# Nanobody variants against a bacterial GxxExxY protein

Target, a bacterial GxxExxY protein: MDGMNLETATETIIGIGYAVMNEVGCGLREKAYENAMVREFQLRSIPYDQQKAYPVYYKDTQVDLLIPDLVVFDKVVIDTKTIKFISDRELAEMLTYLKVTKLPAGLILNFGNPKVEVKRIHPLR

Starting nanobody (numbered sequentially along the chain): QLQLVESGGGLVQAGGSMRLSCAASRNLSIYIVGWHRQAPGKQRELVAKILAGFTRYADSVKGRFTISRDNTKNTVYLQMNSLKVEDTAVYYCAAQDVGDETEYWGQGTQVTVSS

All structures and binding effects described here were inferred by computation, not measured.

## Variant 1: R56L

Leucine replaced the positively charged Arg56 in the nanobody's CDR2. The starting design, which served as the first baseline, could not be placed reliably on the target, so none of its residues had known partners. Predicted binding was reduced. The variant's position was also uncertain, leaving no contacts to explain the result.

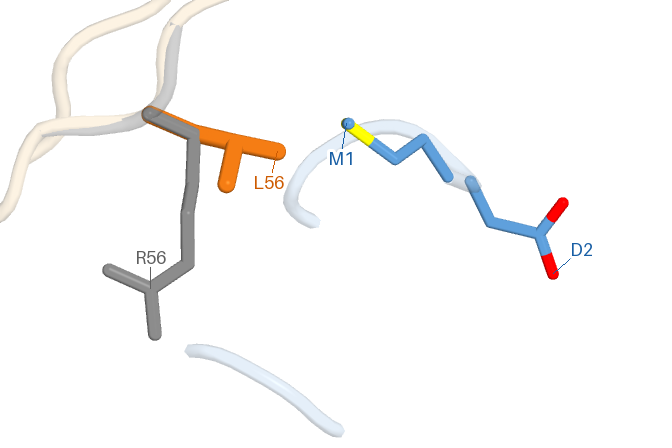
R56L near target Met1 and Asp2, with the old binder overlaid on the new pose, the old side chain in gray, the new one in orange and target residues in blue. Each close-up shows one of several predicted models, with close polar atoms joined by dashes; the text counts only contacts that most of the models share.

## Variant 2: R56D and D97E

This variant reversed the charge at nanobody position 56 and lengthened the acidic Asp97 of CDR3 by a methylene group. The pair was computed to be unfavorable. No dependable binding mode emerged, and the effects of the two substitutions could not be separated.

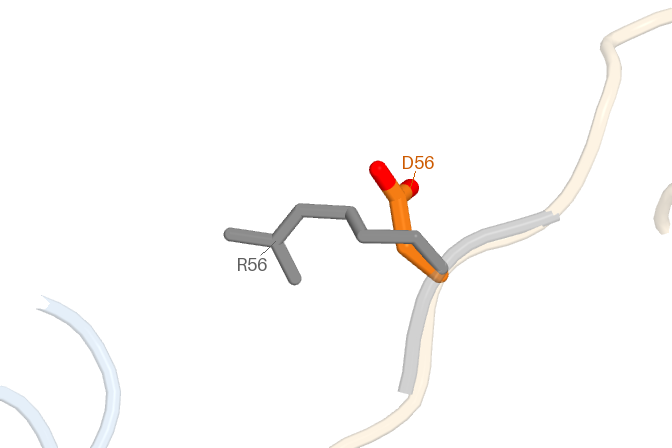
R56D, with the old binder overlaid on the new pose and no target residue near enough to draw.

## Variant 3: L51Y and R56I

In CDR2, Leu51 became a larger, aromatic tyrosine, and Arg56 became a branched, nonpolar isoleucine. The variant was expected to be a weaker binder than the baseline. Its placement remained unresolved, so the loss could not be traced to either side chain.

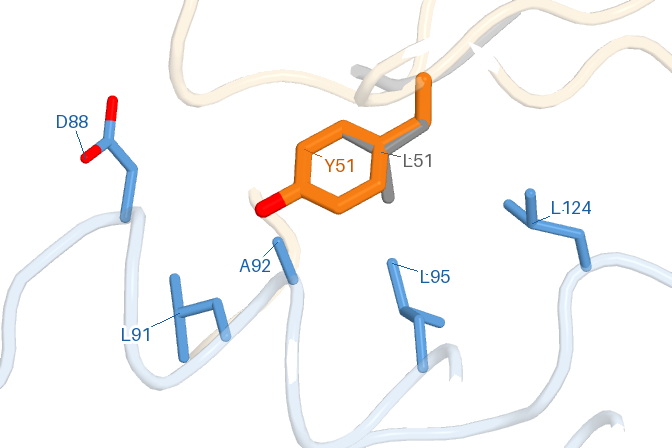
L51Y among target Asp88, Leu91, Ala92, Leu95 and Leu124, with the old binder superimposed on the new pose.

## Variant 4: R56D

Here the nanobody's Arg56 became aspartate with no accompanying change. The variant was inferior to the baseline by the computed score. Charge reversal alone was therefore unfavorable in the starting sequence, although there was no trustworthy interface to show why.

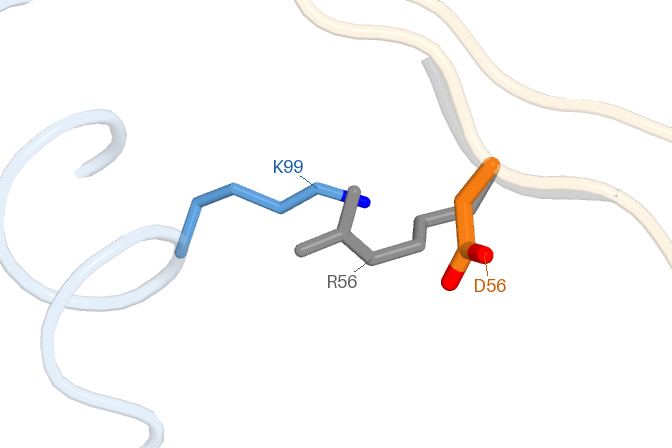
R56D near target Lys99, with the old binder overlaid on the new pose.

## Variant 5: T55L

The small, polar Thr55 in CDR2 gave way to leucine, which added bulk and removed a hydroxyl group. The substitution was predicted to destabilize the complex. The nanobody still had no well-defined site, and the cause remained open.

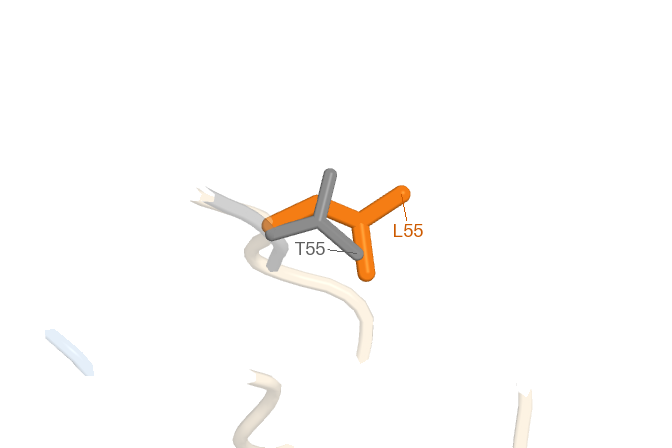
T55L, with the old binder superimposed on the new pose and no target residue within drawing range.

## Variant 6: R56K

Lysine at nanobody position 56 kept the positive charge but exchanged arginine's flat guanidinium group for an amine. Predicted binding was reduced. Retaining the charge was apparently not enough to match arginine, though no reliable contacts were available to test that reading.

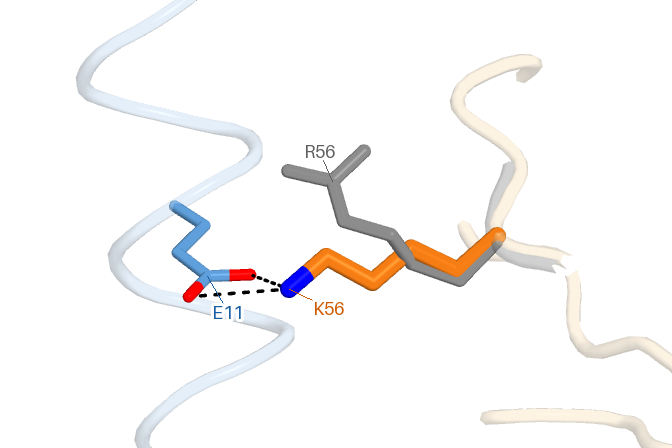
R56K near target Glu11, with the old binder overlaid on the new pose.

## Variant 7: F54L and G99P

Leucine replaced the aromatic Phe54 in CDR2, and proline replaced the flexible Gly99 in CDR3. Together they were computed to be unfavorable. Losing the ring or restricting the loop's backbone could have mattered, but the modelled complex was too uncertain to distinguish these possibilities.

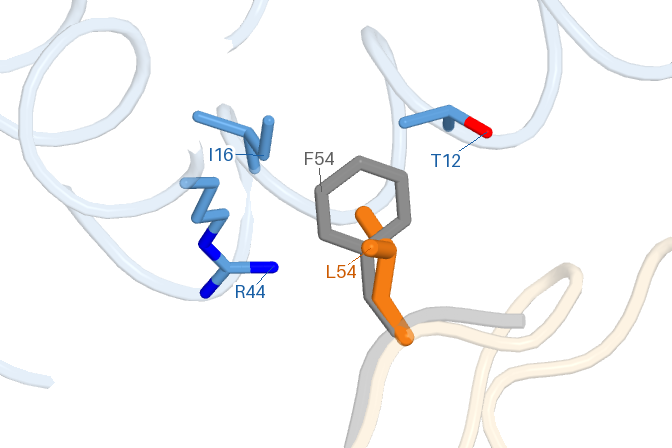
F54L beside target Thr12, Ile16 and Arg44, with the old binder superimposed on the new pose.

## Variant 8: F54D

The nanobody's Phe54 was exchanged for aspartate, putting a short, charged side chain in place of a large hydrophobic one. A weaker binder was predicted. This was consistent with a preference for phenylalanine here, although neither design had a settled orientation on the target.

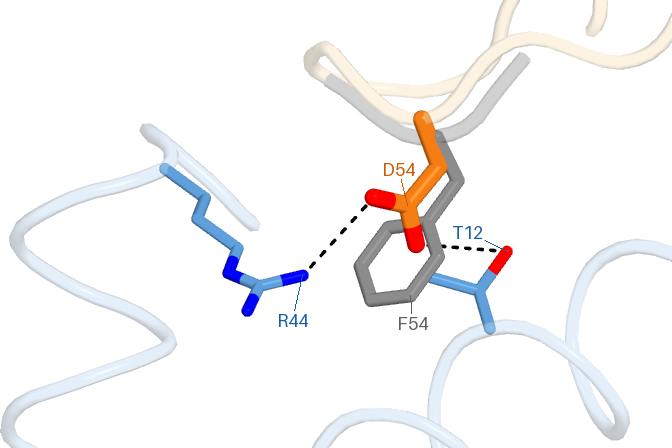
F54D beside target Thr12 and Arg44, with the old binder overlaid on the new pose.

## Variant 9: I30E

In CDR1, the nonpolar Ile30 became a negatively charged glutamate. The change was predicted to destabilize the complex, and the starting design remained the baseline. Position 30 may have needed a hydrophobic side chain, but no contacts could be assigned to support this.

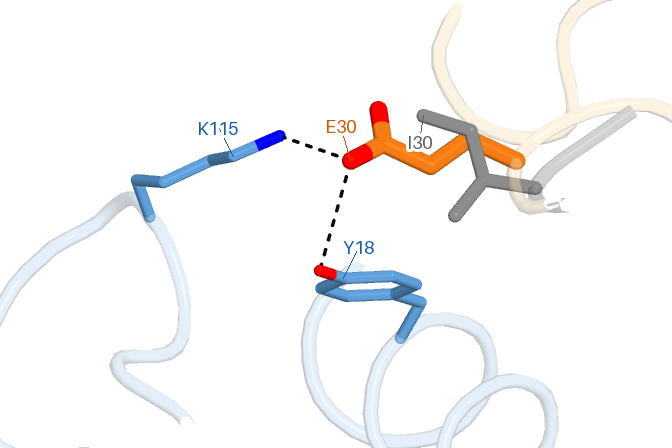
I30E near target Tyr18 and Lys115, with the old binder superimposed on the new pose.

## Variant 10: R56K and E101M

Lysine at CDR2 position 56 was combined with an uncharged methionine in place of Glu101 in CDR3. By the computed score, the combination was inferior to the baseline, as R56K alone had been. The binding site was again ambiguous, and methionine's contribution was unclear.

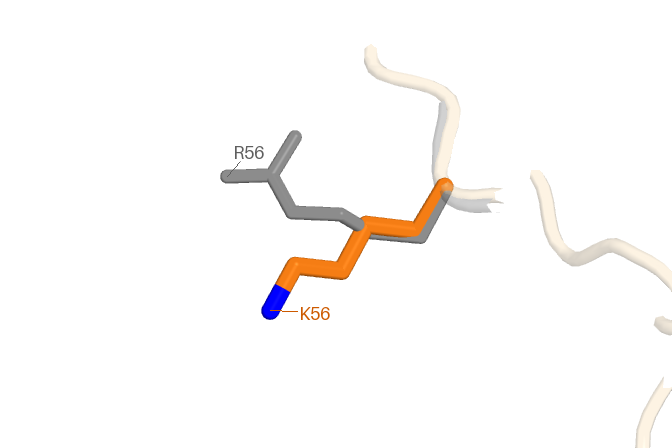
R56K, with the old binder overlaid on the new pose and no target residue close enough to show.

## Variant 11: I30L and D100E

Ile30 in CDR1 became its isomer leucine, and Asp100 in CDR3 became the longer glutamate. Neither original residue had identifiable partners. Predicted binding was greatly improved, and both substitutions were carried forward in a new baseline.

The nanobody now occupied a defined site. Its Leu30 lay against target Ser87, Asp88 and Leu91, where a loop met a helix, while its Glu100 made no consistent contact with the target. Leucine branches farther from the backbone than isoleucine, and that shape may have fitted better against the target's nonpolar Leu91. The contacts pointed toward position 30, but neither substitution was tested alone, so the gain belonged to the pair.

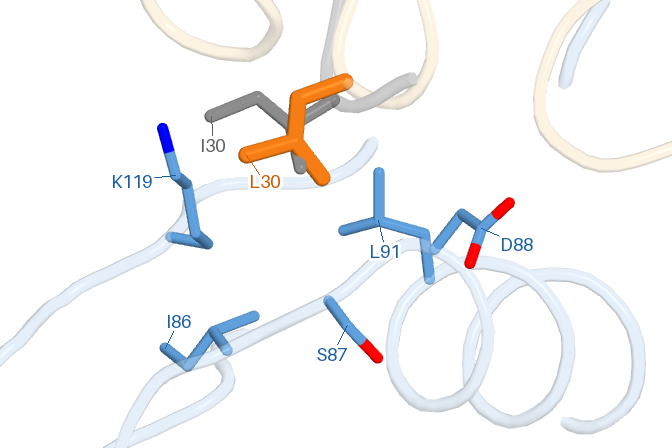
I30L with target Ile86, Ser87, Asp88, Leu91 and Lys119.

## Variant 12: F54M and D97W

Methionine replaced the nanobody's Phe54, whose ring had rested on Ala92, Leu95 and Thr96 of the target helix. Tryptophan replaced its Asp97, which had formed a salt bridge with Lys119 on a target strand. The variant was expected to be a much weaker binder than the baseline.

It could no longer be positioned reliably. A flexible methionine may have covered the helix less well than a flat ring, and tryptophan had no negative charge to offer the lysine. Either change, or both, could have caused the loss.

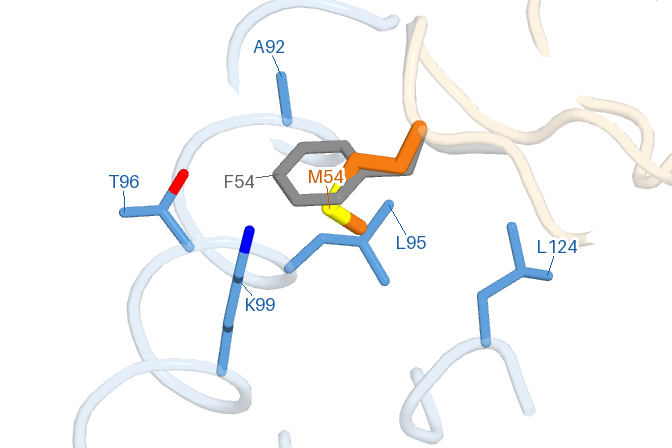
F54M with target Ala92, Leu95, Thr96, Lys99 and Leu124, with the variant overlaid on the earlier design's pose.

## Variant 13: L51F, R56L and G99A

The nanobody's Leu51 became phenylalanine, Arg56 became leucine and Gly99 became alanine. Leu51 had nestled against target Leu95 and Leu124. Arg56 had lain along target Leu124 and Arg125, with a hydrogen bond to the Leu124 backbone, while Gly99 had only grazed target Arg120. The set was computed to be highly unfavorable.

No dependable binding mode survived. Leucine could not reproduce arginine's side-chain hydrogen bond, and phenylalanine may have been too bulky beside the target leucines, but the individual effects were not isolated.

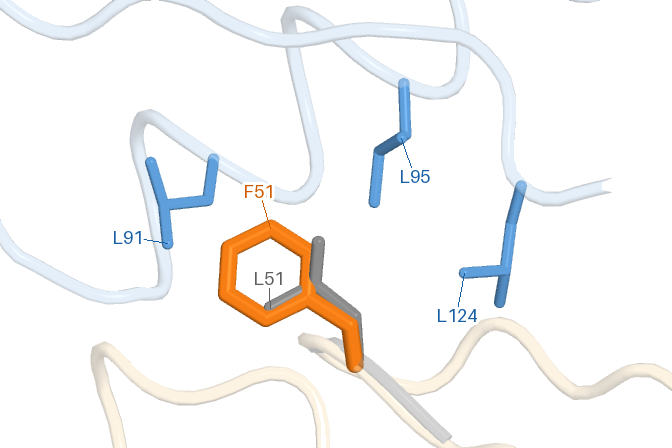
L51F with target Leu91, Leu95 and Leu124, with the variant superimposed on the earlier design's pose.

## Variant 14: R56D

Aspartate replaced the nanobody's Arg56, this time in the baseline carrying Leu30 and Glu100. The arginine had contacted Leu124 and Arg125 at the target's C-terminal end and hydrogen-bonded to the backbone there. The substitution was predicted to destabilize the complex severely.

The nanobody's placement became uncertain. Aspartate is much shorter than arginine and normally cannot donate a side-chain hydrogen bond, so this particular baseline may have depended on arginine's hold on the target's tail.

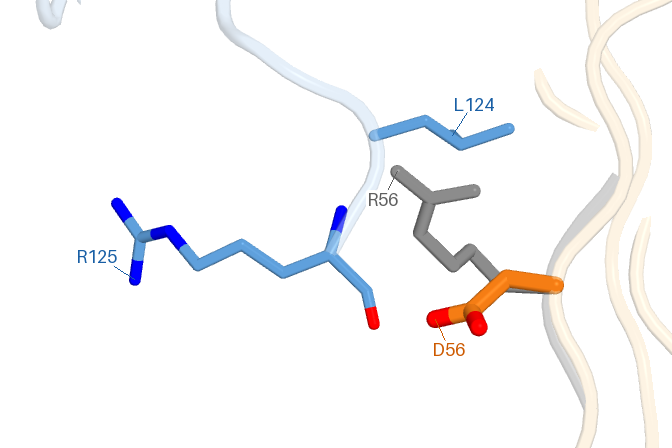
R56D beside target Leu124 and Arg125, with the variant overlaid on the earlier design's pose.

## Variant 15: S29N, R56D and G99D

Asparagine replaced Ser29 in CDR1, and aspartates replaced Arg56 in CDR2 and Gly99 in CDR3. Ser29 had touched target Asp88, Arg56 had engaged target Leu124 and Arg125, and Gly99 had brushed target Arg120. Predicted binding was improved, and all three substitutions entered the baseline.

The nanobody's Asn29 contacted target Ser87 and Asp88 and hydrogen-bonded to the Asp88 backbone. Its Asp99 lay against target Lys119, formed a salt bridge with it and hydrogen-bonded to the backbone of target Arg120. Its Asp56 still touched target Leu124 and Arg125, but without arginine's hydrogen bond.

Contacts around target Asp88 also changed. The nanobody's Leu30 traded packing against that residue for a backbone hydrogen bond, its Ala52 came into contact, and its framework Arg69 formed a salt bridge with it. Because R56D alone had been very unfavorable in the same background, the new polar contacts probably compensated for the lost arginine. The result did not show that aspartate was itself preferable at position 56.

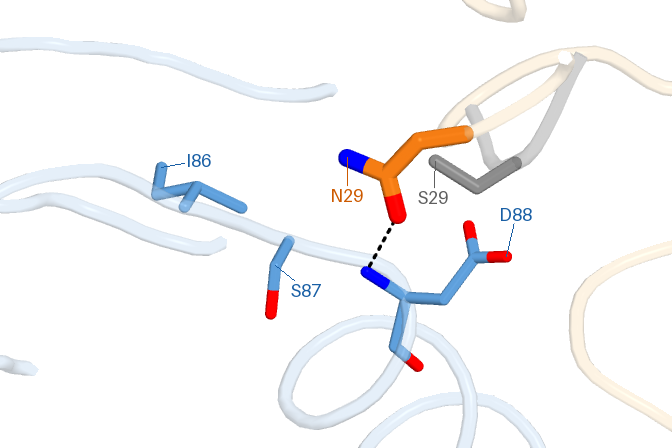
S29N with target Ile86, Ser87 and Asp88.

## Variant 16: N29R, D97F and D99S

The nanobody's Asn29 became arginine, Asp97 became phenylalanine and Asp99 became serine. Asn29 had hydrogen-bonded to the backbone of target Asp88, both aspartates had paired with target Lys119, and Asp99 had also bonded to the backbone of target Arg120. The variant was far inferior by the computed score and was not kept.

The nanobody shifted on the target. Its Arg29 only skimmed target Ala92, Phe97 rested on target Leu91, and Ser99 made marginal contact with target Leu91, Lys119 and Arg120. Its Leu30 lost target Ser87 and the hydrogen bond to Asp88, packing instead against Asp88 and Ala92, while its Leu51 slid from target Leu124 to Pro123. Removing the acidic partners of Lys119 plausibly loosened CDR3, although the long arginine in CDR1 could also have contributed.

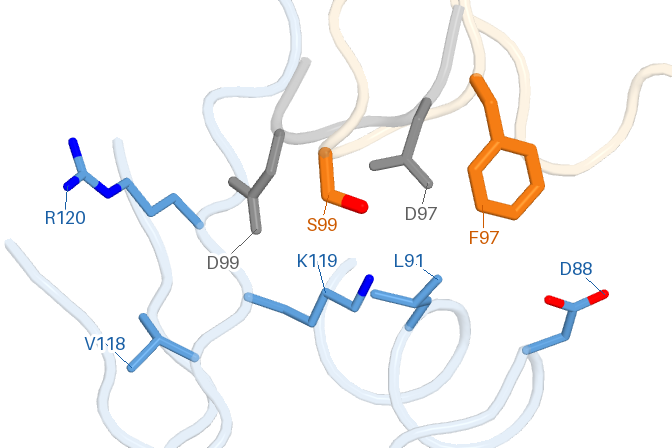
D99S and D97F with target Asp88, Leu91, Val118, Lys119 and Arg120.

## Variant 17: D97E

Glutamate replaced the nanobody's Asp97, a salt-bridge partner of target Lys119. The substitution was computed to be favorable, and this variant became the baseline.

Glu97 preserved the salt bridge. The backbone of the neighboring Val98 gained a hydrogen bond to target Lys119, while the nanobody's Asp99 stopped packing against that lysine. The extra methylene may have let the charges pair in a geometry that also suited the CDR3 backbone. D97E had been part of the unfavorable variant 2, but there it was not isolated and the surrounding sequence differed.

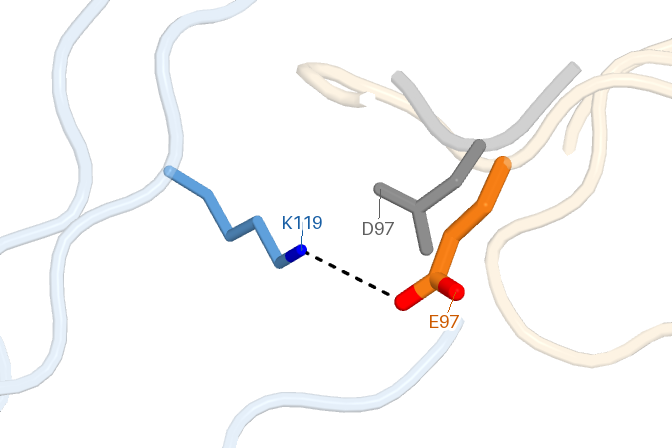
D97E with target Lys119.

## Variant 18: V98Y

Tyrosine replaced Val98 in CDR3. The valine had sat against target Leu91 while its backbone hydrogen-bonded to target Lys119. Predicted binding was sharply reduced, so valine was retained.

Tyr98 lay against target Ile121 instead and hydrogen-bonded to the backbone of target His122. On either side of it, Glu97 lost its salt bridge to target Lys119 and Asp99 lost its hydrogen bond to the backbone of target Arg120. Accommodating the larger ring probably displaced the loop, costing more than the new contacts supplied.

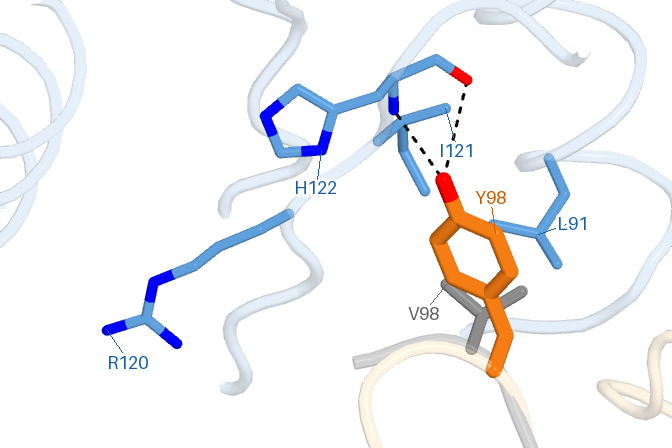
V98Y with target Leu91, Arg120, Ile121 and His122.

## The final design and what the target wants

Variant 17 ranked highest overall. It differed from the start by S29N, I30L, R56D, D97E, G99D and D100E, was expected to be a far stronger binder, and had a confidently modelled interface.

Final nanobody: QLQLVESGGGLVQAGGSMRLSCAASRNLNLYIVGWHRQAPGKQRELVAKILAGFTDYADSVKGRFTISRDNTKNTVYLQMNSLKVEDTAVYYCAAQEVDEETEYWGQGTQVTVSS

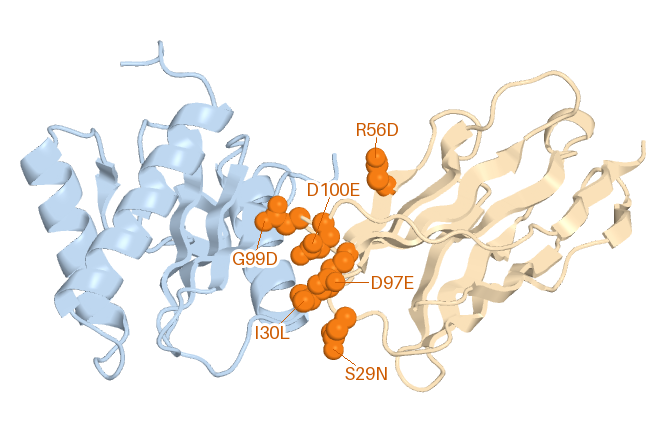
The whole final complex, with the target in pale blue, the binder in pale orange and side chains that differ from the start as orange spheres.

The predictions favored nonpolar side chains over the target helix and the loop before it. The nanobody's Leu30 covered target Ile86, Ser87 and Leu91, and its small Ala52 fitted against target Asp88, Leu91 and Ala92. Its aromatic Phe54 lay on target Ala92, Leu95 and Thr96, its Leu51 spanned target Leu95 and Leu124, and its compact Val98 met target Leu91.

Around this patch, the predictions favored complementary charges and backbone hydrogen bonds. An acidic CDR3 suited the basic target strand: Glu97 and, in the final model, Glu100 formed salt bridges with target Lys119, while Asp99 bonded to the backbone of target Arg120. Target Asp88 was met by the nanobody's polar Asn29, the Leu30 backbone and the positive Arg69. At the target's tail, nanobody Lys49 bonded to the Leu124 backbone and nanobody Asp56 paired with Arg125.

Predicted binding suffered in variants that put large rings at nanobody positions 51 or 98, placed an acid at 30, replaced Phe54 or removed the CDR3 acids facing target Lys119, although several of these changes were tested only in combination. Replacing the nanobody's Arg56 was part of a favored design only when S29N and G99D came with it.